# Reading a strand-edge interface, one swap at a time

The surface covered here is mostly the exposed edge of a β-strand, with a phenylalanine and a short polar loop beside it. It belongs to a lipocalin-like domain-containing protein from Flavobacteriaceae. The binder, an 88-residue minibinder, lays its own first strand along that edge and brings its fifth strand over the phenylalanine and the loop.

Target sequence: MKKLILFLIVGVLFSCSNSNEDVLQTGNIINPKFDVNKMIGAWVNQTVKVNGQVFDYEHREHCGIDVFAFYNREGNPYEYHENVYTDDNCASHGITLEWKVKENMLIFFFGENLVLTYEVISIDDTYFTVLTSDDYDNDGTIDTIEITAKREDPYGWFD

Starting design: MKILAWYSGEDHHALLFEEDDKLVLRVSKDPNYEGAKDYTLSKDGQVLDFYSDDDYYYVEVRRKDGSSFRFAKPKDDDAEPIIEELPQ

Computed backbone of the complex, before any changes:
Amino acid sequence: MKKLILFLIVGVLFSCSNSNEDVLQTGNIINPKFDVNKMIGAWVNQTVKVNGQVFDYEHREHCGIDVFAFYNREGNPYEYHENVYTDDNCASHGITLEWKVKENMLIFFFGENLVLTYEVISIDDTYFTVLTSDDYDNDGTIDTIEITAKREDPYGWFD
Amino acid sequence: MKILAWYSGEDHHALLFEEDDKLVLRVSKDPNYEGAKDYTLSKDGQVLDFYSDDDYYYVEVRRKDGSSFRFAKPKDDDAEPIIEELPQ
């Protein structure tokens, strides 16, 4: 699996070089169409669906589990963290982003740069499914990508 | 201190953070950052990107005046960082 399938923005921040039109709306949560409180916590990718085909998300298990997390608390307001193992020598990369929710869209910023937007398909106490479009296999064709993650905190980020 | 990004390899570790309106890259060969060196990249600037290859850490920064640059810091030595102005 490509490392970018997940909320794995480390190593592919090309969107950081693209200016997006400024969002004129204030606040981080605007007219949400899903339960944002259920988003809070740690998550581990399970599957990726690329143009209708389902694949298991491939963790480099000899290194560890790729994890992402959403915070909204004192000290970590509207904060996203991820840690990803990026090669077989177990180098790891991490990033901290700001998240915003507008209706069913989940929007990520690195500094002031919009770097990624997901459409939230569903979320419950156990699973989180989002949709995006990207050139997943680097073949020049924009793919529809659906990512499903399971709530899991293997490194105790919420302890 | 607000941690923005990091890299952790076997003997190459980097931490990108903001402190007192300064954007700082801290590098060390030690995973606990003993003997670390800090490079102040900008005051009041905005991070655009952080990435690395085998030889360098790279940070792209937008200055308050809107200009941008890339800071390239060699991973394996104390050589001077390379600063390259970026097109808009």

On the target, the edge strand runs through S92, H93, G94, I95 and T96; the phenylalanine is F110, and the loop beside it includes G111 and E112. In the starting design, binder residues L4, W6 and S8 pair with the strand backbone, while Q46 and V47 cover E112 and F110.

All structures here, and the direction of every change in binding, are computed predictions that no experiment has confirmed. Each variant is compared with the parent, the best design so far.

## A5Q/Q46S

Problem: What happens when A5, on strand 1, becomes glutamine and Q46, on strand 5, becomes serine?

Solution: With A5Q/Q46S, predicted binding is much reduced, and the parent stays. A5 packs on target I95. Q5 keeps that contact, adds F110 and hydrogen-bonds to H93, but S46 loses Q46's packing on E112 and the whole pose shifts. Glutamine is much larger than alanine, so crowding at position 5 may contribute.

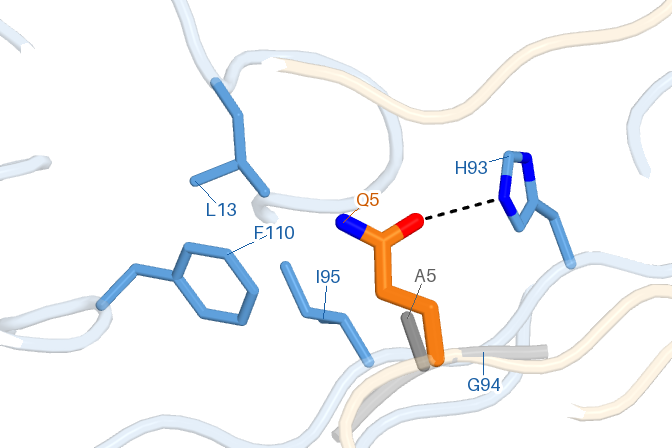
Close-up of A5Q near target residues H93, I95 and F110, with the old side chain gray, the new one orange and the target blue. Here and below, any dashes link polar atoms that lie close in one sampled model; the text follows the consensus of the predictions, so the two can differ.

## Y7F/V47K

Problem: Can Y7 on strand 1 become phenylalanine while V47 on strand 5 becomes lysine?

Solution: The Y7F/V47K variant is far less likely to bind, by the model, so neither swap is kept. F7 still packs on H93 but loses Y7's contact with A91. V47 sits against F110; K47 leaves it, packing on N113 and hydrogen-bonding to N20. The pose shifts, L48 moves onto F110, and W6 loses its hydrogen bond to N83. A charged lysine is probably a poor replacement for valine beside an aromatic ring.

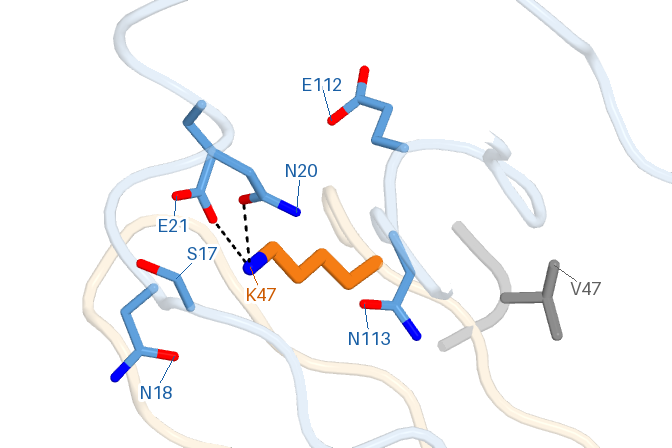
Close-up of V47K, with the old binder laid onto the new pose, near target residues N20, E112 and N113.

## W6L/Y7N

Problem: How much do the neighboring aromatics on strand 1 matter, if W6 becomes leucine and Y7 becomes asparagine?

Solution: Predicted binding is much reduced for W6L/Y7N, and the parent is unchanged. W6 packs on N83, G94 and I95, hydrogen-bonds to N83 and pairs with G94 through the backbone; Y7 packs on A91 and H93. The model cannot place the variant reliably, so there are no new contacts to compare. Losing two large aromatic side chains at once is a likely reason.

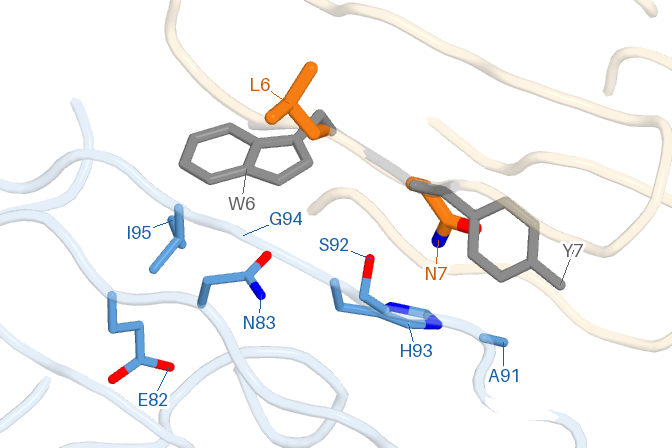
Close-up of W6L and Y7N, with the variant laid onto the earlier design's pose, near target residues N83, A91, H93 and I95.

## Y7Q/F50Q

Problem: Would glutamine serve in place of two aromatics, Y7 on strand 1 and F50 on strand 5?

Solution: Y7Q/F50Q is less likely to bind, by the model, and is set aside. Q7 keeps the packing on H93 but gives up A91. F50 only grazes F110, whereas Q50 packs on it and hydrogen-bonds to H93. Q46 and L48 also gain hydrogen bonds, to E112 and N113. The added contacts do not explain the drop; the loss of aromatic surface might.

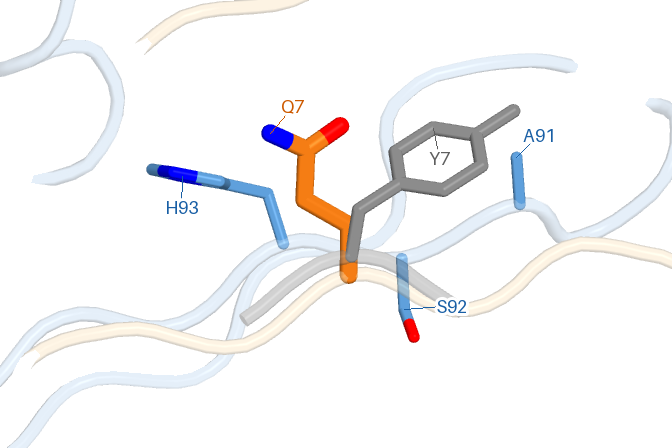
Close-up of Y7Q near target residues A91, S92 and H93.

## I3L/Q46T

Problem: What do two modest swaps do, I3 to leucine at the start of strand 1 and Q46 to threonine on strand 5?

Solution: Predicted binding is reduced with I3L/Q46T, so the parent carries on as before. Position 3 keeps its backbone hydrogen bond to T96. T46 still packs on E112 and adds G111. Nothing in these contacts accounts for the result, and the two swaps cannot be separated.

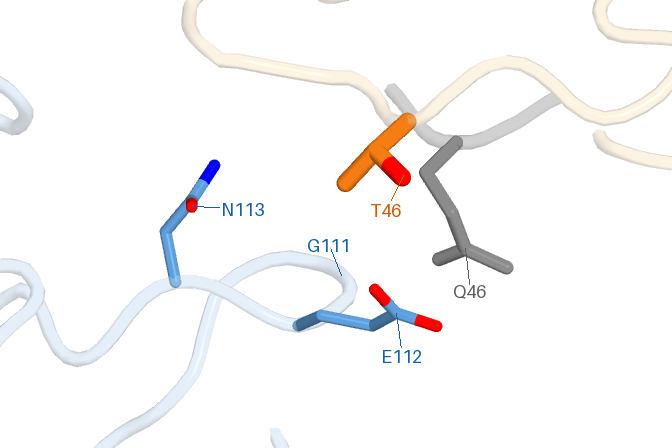
Close-up of Q46T near target residues G111, E112 and N113.

## Q46E/D49G

Problem: Strand 5 faces the target's polar loop. What if Q46 becomes glutamate and D49 becomes glycine?

Solution: The Q46E/D49G variant comes out with reduced predicted binding, and neither swap is carried forward. E46 hydrogen-bonds to N113 but no longer packs on E112. D49 has only marginal contact with L13 and F110, and G49 only grazes F14. Losing the packing on E112 may matter, but glycine's extra flexibility could too.

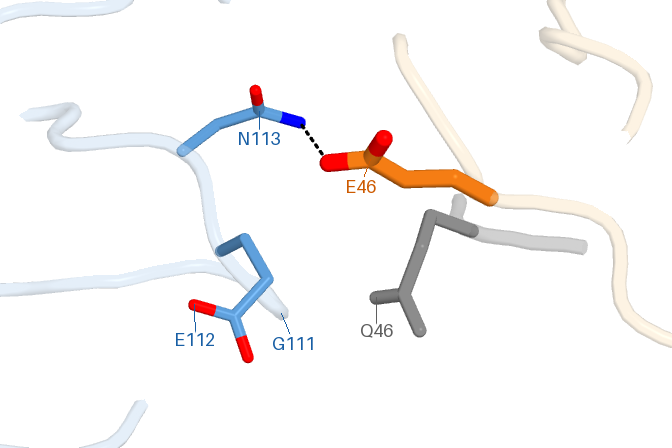
Close-up of Q46E near target residues G111, E112 and N113.

## A5Y/V47W

Problem: Is there room for large aromatics, with A5 on strand 1 becoming tyrosine and V47 on strand 5 becoming tryptophan?

Solution: A5Y/V47W is far less likely to bind, by the model, and the parent remains. Y5 packs on I9 as well as I95, but W47 loses F110 and barely reaches N113. The pose shifts: K2 forms a salt bridge with E79, L48 meets F110 and F50 meets I95, while W6 loses its hydrogen bond to N83 and Q46 its packing on E112. The likeliest reading is that so much added bulk does not fit the original arrangement.

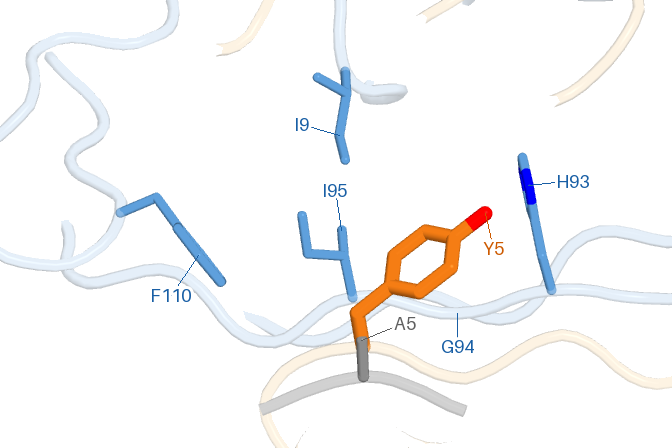
Close-up of A5Y near target residues I9, I95 and F110.

## Q46H/D49E

Problem: What follows when two strand 5 residues change, Q46 to histidine and D49 to glutamate?

Solution: Predicted binding is about unchanged with Q46H/D49E, and the parent is retained. H46 packs on E112 just as Q46 does. E49 has only slight contact with F110, much like D49, and L48 gains a backbone hydrogen bond to N113. Glutamate keeps aspartate's negative charge, which may be why position 49 tolerates it.

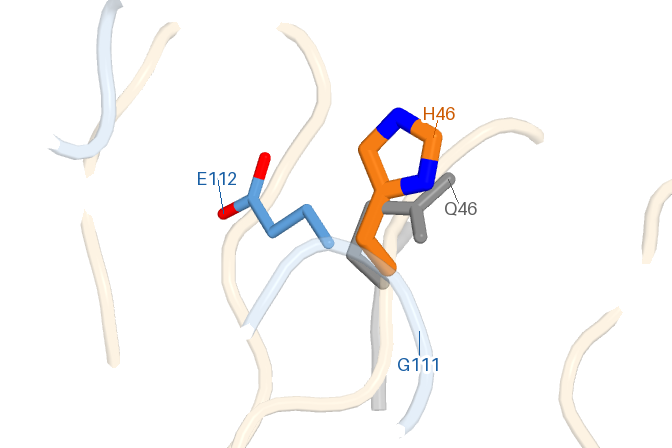
Close-up of Q46H near target residues G111 and E112.

## L4I/L48K

Problem: Two leucines lie near F110. What if L4 on strand 1 becomes isoleucine and L48 on strand 5 becomes lysine?

Solution: Predicted binding is much reduced for L4I/L48K, which is not adopted. I4 keeps both of L4's roles, the backbone pairing with T96 and the packing on F110. K48 makes only marginal contact with F14, F110 and N113, where L48 lightly touches F110 and N113. A lysine charge beside phenylalanines is a plausible cost, though the pair leaves this unproven.

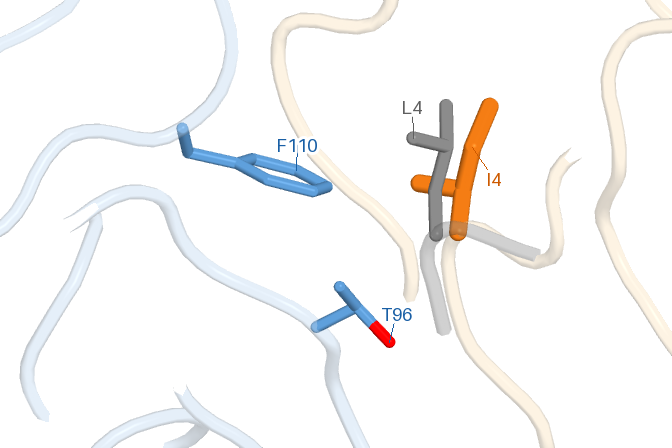
Close-up of L4I near target residues T96 and F110.

## Y7Q/V47T

Problem: How do more polar side chains fare, with Y7 on strand 1 as glutamine and V47 on strand 5 as threonine?

Solution: The model rates Y7Q/V47T far less likely to bind, and the parent keeps Y7 and V47. Q7 packs on H93 and hydrogen-bonds to it, but loses A91. T47 leaves F110 for S15, and the pose shifts. L48 takes up packing on F110, while Q46 trades its packing on E112 for a backbone hydrogen bond to N113. Threonine is more polar than valine, which may suit F110 less well.

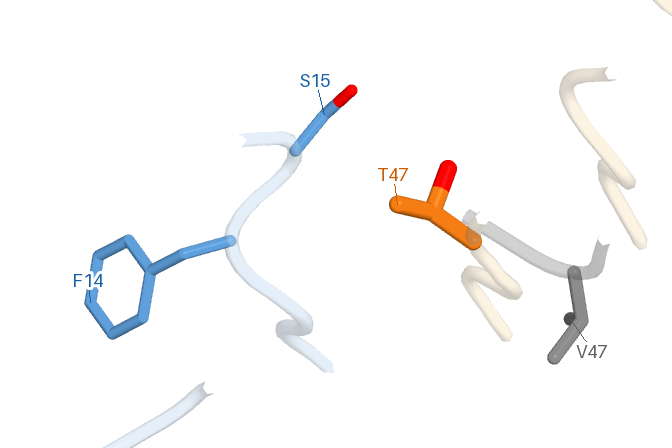
Close-up of V47T, with the old binder laid onto the new pose, near target residues F14 and S15.

## W6R/D49W

Problem: What if W6 on strand 1 becomes arginine, while D49 on strand 5 becomes tryptophan?

Solution: Predicted binding is much reduced with W6R/D49W, and both swaps are dropped. W6 brings packing on N83, G94 and I95 plus a hydrogen bond to N83; D49 contributes little. The variant has no placement the model trusts, so its contacts cannot be read. Arginine lacks tryptophan's broad aromatic surface, a probable factor.

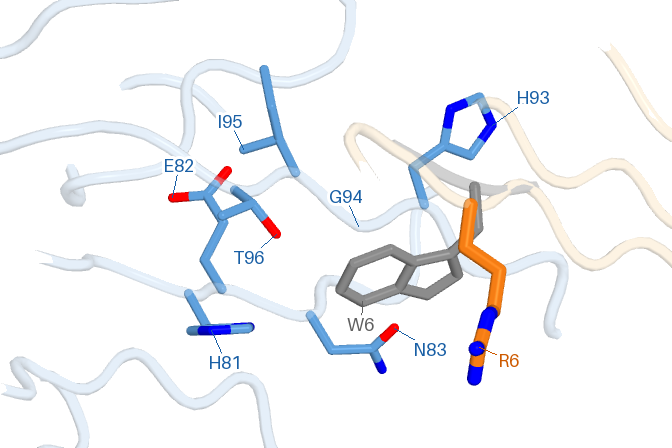
Close-up of W6R, with the variant laid onto the earlier design's pose, near target residues H81, N83, G94 and I95.

## Y7F/S8H

Problem: Next to each other on strand 1, can Y7 become phenylalanine and S8 histidine?

Solution: Y7F/S8H shows reduced predicted binding, leaving the parent as it was. F7 packs on H93 but not on A91. H8 preserves the backbone pairing with S92, and Q46 gains a hydrogen bond to E112. The lost A91 contact may count against F7, but the larger histidine next door is an equally open possibility.

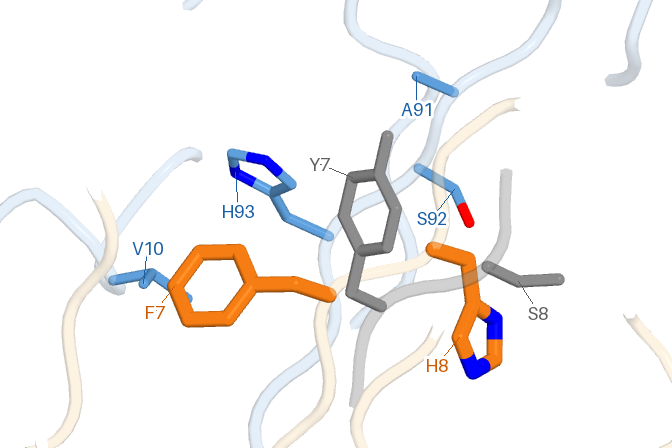
Close-up of Y7F and S8H near target residues A91, S92 and H93.

## I3K/Q46N

Problem: What do I3 to lysine, on strand 1, and Q46 to asparagine, on strand 5, do together?

Solution: Predicted binding is improved, and I3K/Q46N becomes the new parent. K3 keeps the backbone hydrogen bond to T96. N46 packs on E112 as Q46 did and adds a hydrogen bond to it, while L48 gains a backbone hydrogen bond to N113. A polar asparagine plausibly suits the charged E112, but the share owed to K3 is unknown.

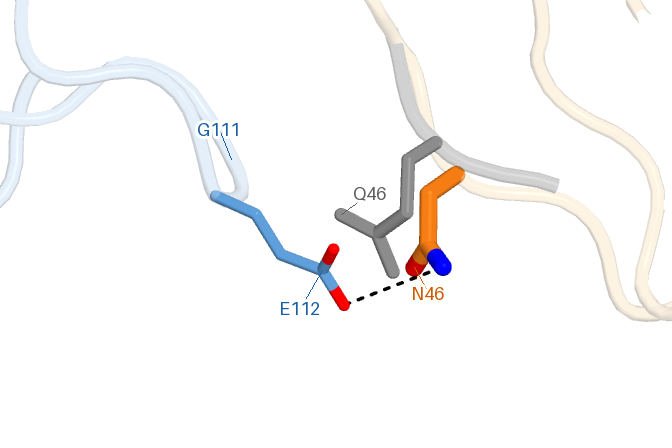
Close-up of Q46N near target residues G111 and E112.

## W6N/V47N

Problem: With K3 and N46 in place, can asparagine stand in for both W6 on strand 1 and V47 on strand 5?

Solution: The W6N/V47N variant is far less likely to bind, by the model, so the parent holds. W6 packs on H81, G94 and I95 and hydrogen-bonds to N83; N6 retains only the backbone pairing with G94. N47 swaps F110 for F14 and a hydrogen bond to N113. The pose shifts, L48 and F50 pick up F110 and H93, and the hydrogen bonds from N46 to E112 and from L48 to N113 disappear. Asparagine is probably too small and polar to replace tryptophan's packing.

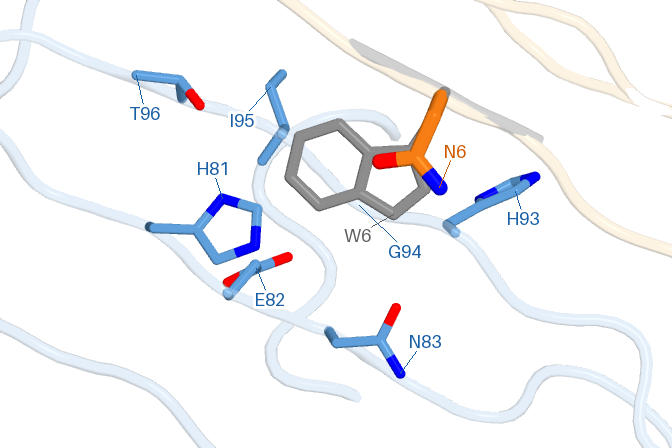
Close-up of W6N near target residues H81, N83, G94 and I95.

## S8N/V47P

Problem: What is the effect of S8 to asparagine on strand 1 and V47 to proline on strand 5?

Solution: Predicted binding is improved, so S8N/V47P joins I3K/Q46N in the parent. N8 keeps the backbone pairing with S92. P47 stays packed on F110 and makes a backbone hydrogen bond to N113, replacing the one from L48. Proline is nonpolar, like valine, which fits its place against F110; whether N8 helps is not resolved.

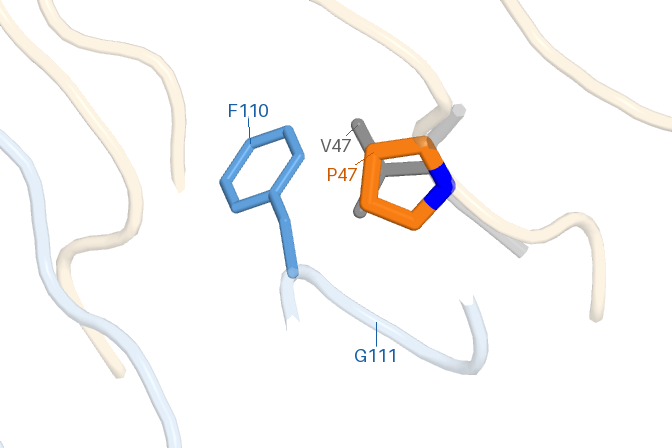
Close-up of V47P near target residues F110 and G111.

## L16V/P47A

Problem: Can two nonpolar residues be trimmed, L16 on strand 2 to valine and P47 on strand 5 to alanine?

Solution: Predicted binding is much reduced with L16V/P47A, and the parent keeps L16 and P47. L16 only brushes F110, and V16 has no steady contact. A47 barely touches C16, F110 and N113, losing P47's firm packing and its hydrogen bond. The pose shifts, bringing W6 onto H93 and L48 onto F110 but taking N46 off E112. Alanine may simply be too small to cover F110.

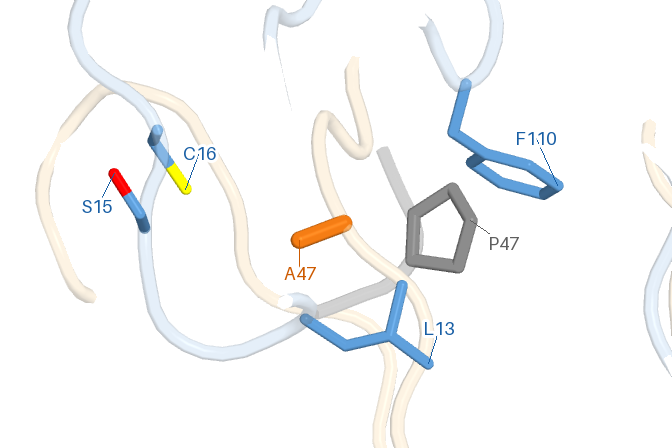
Close-up of P47A, with the old binder laid onto the new pose, near target residues S15, C16 and F110.

## D49E/E60K

Problem: What happens if D49 on strand 5 becomes glutamate and E60 on strand 6 becomes lysine?

Solution: D49E/E60K leaves predicted binding about unchanged, and the parent is kept. D49 lightly touches I9, V10, G11, V12 and F110; E49 lightly touches V10, G11 and F110. Position 60 has no steady target contact with either side chain. Edits this marginal to the interface would be expected to matter little.

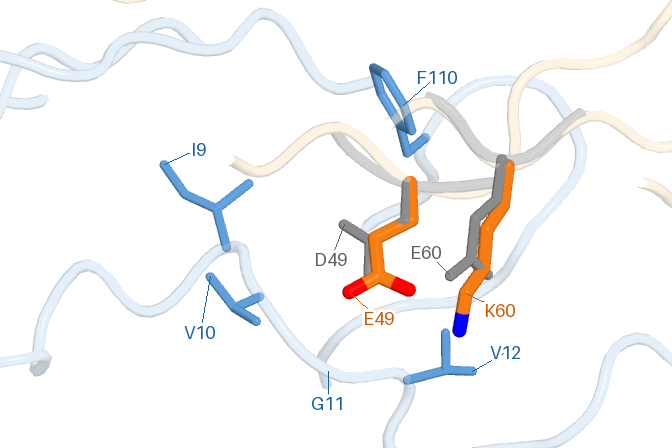
Close-up of D49E and E60K near target residues V10, G11 and F110.

## A5S/N46D

Problem: What do A5 to serine, on strand 1, and N46 to aspartate, on strand 5, do to the parent?

Solution: Predicted binding is improved, and A5S/N46D is carried forward. S5 keeps A5's packing on I95 and adds hydrogen bonds to H93 and to the backbone of G94. D46 packs on G111 and E112 and hydrogen-bonds to N113 and to the backbone of E112, although its negative charge lies close to that of E112. Y7 loses its packing on H93. Serine is small and polar, a plausible match for this spot, but the gain may belong to either swap.

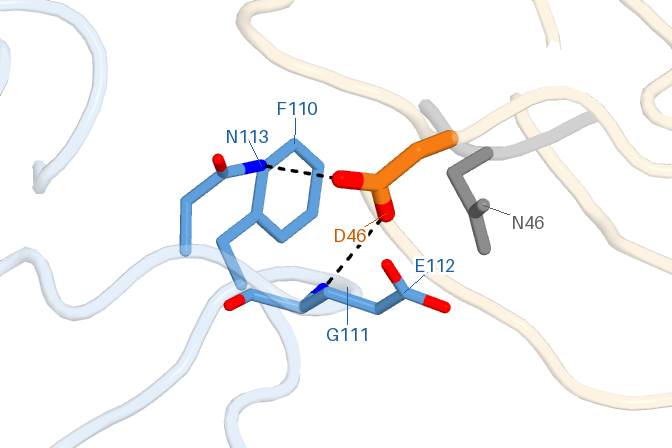
Close-up of N46D near target residues G111, E112 and N113.

## The final design

That last variant is the best overall. It carries I3K/A5S/S8N/Q46D/V47P relative to the starting design, and its predicted binding is far better than the start's.

Final design: MKKLSWYNGEDHHALLFEEDDKLVLRVSKDPNYEGAKDYTLSKDGDPLDFYSDDDYYYVEVRRKDGSSFRFAKPKDDDAEPIIEELPQ

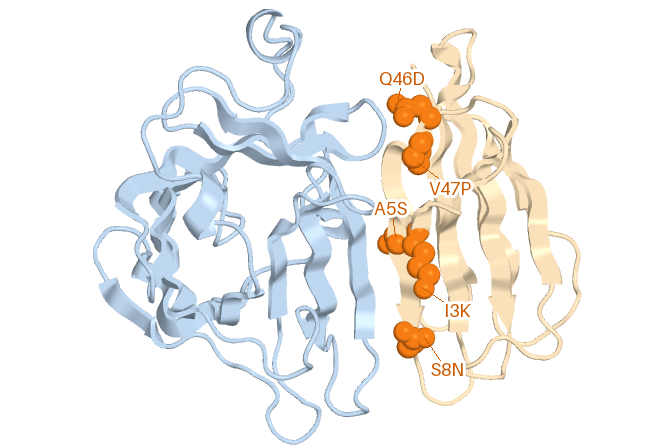
The whole final complex, with the target pale blue, the binder pale orange and the side chains that differ from the start shown as orange spheres.

## What this target wants from a binder

The predictions favor a binder strand that pairs with the target's S92 to T96 edge, anchored by an aromatic at position 6. W6 covers G94 and I95 and hydrogen-bonds to N83, and every variant that replaces it, with leucine, arginine or asparagine, fares much worse. Y7 also looks worth keeping: phenylalanine, glutamine and asparagine all appear only in losing variants, though always with a second swap.

Position 5 appears to want something small. Serine arrives with a gain and adds hydrogen bonds, while the larger glutamine and tyrosine come with large losses. At positions 3 and 8 the backbone does the pairing, and lysine and asparagine respectively are found in improved variants, without proof that either helps by itself.

Position 47 should be compact and nonpolar, and large enough to cover F110. Proline does this in the final design; lysine, tryptophan, threonine, asparagine and alanine all belong to much weaker variants. Nearby, L4 packs on F110 as well, and lysine at position 48 is best avoided, with the caution that it was tried only alongside L4I.

Position 46 favors a short polar side chain that reaches the E112 loop. Asparagine and then aspartate accompany gains, histidine is neutral, and serine, threonine and glutamate accompany losses. Charge alone does not decide this, since aspartate and glutamate part ways. Position 49 tolerates glutamate, but glycine and tryptophan appear there only in losing pairs.

Because the swaps came in pairs, most of these lessons describe combinations. Testing the single swaps, and measuring binding, would show which of them hold.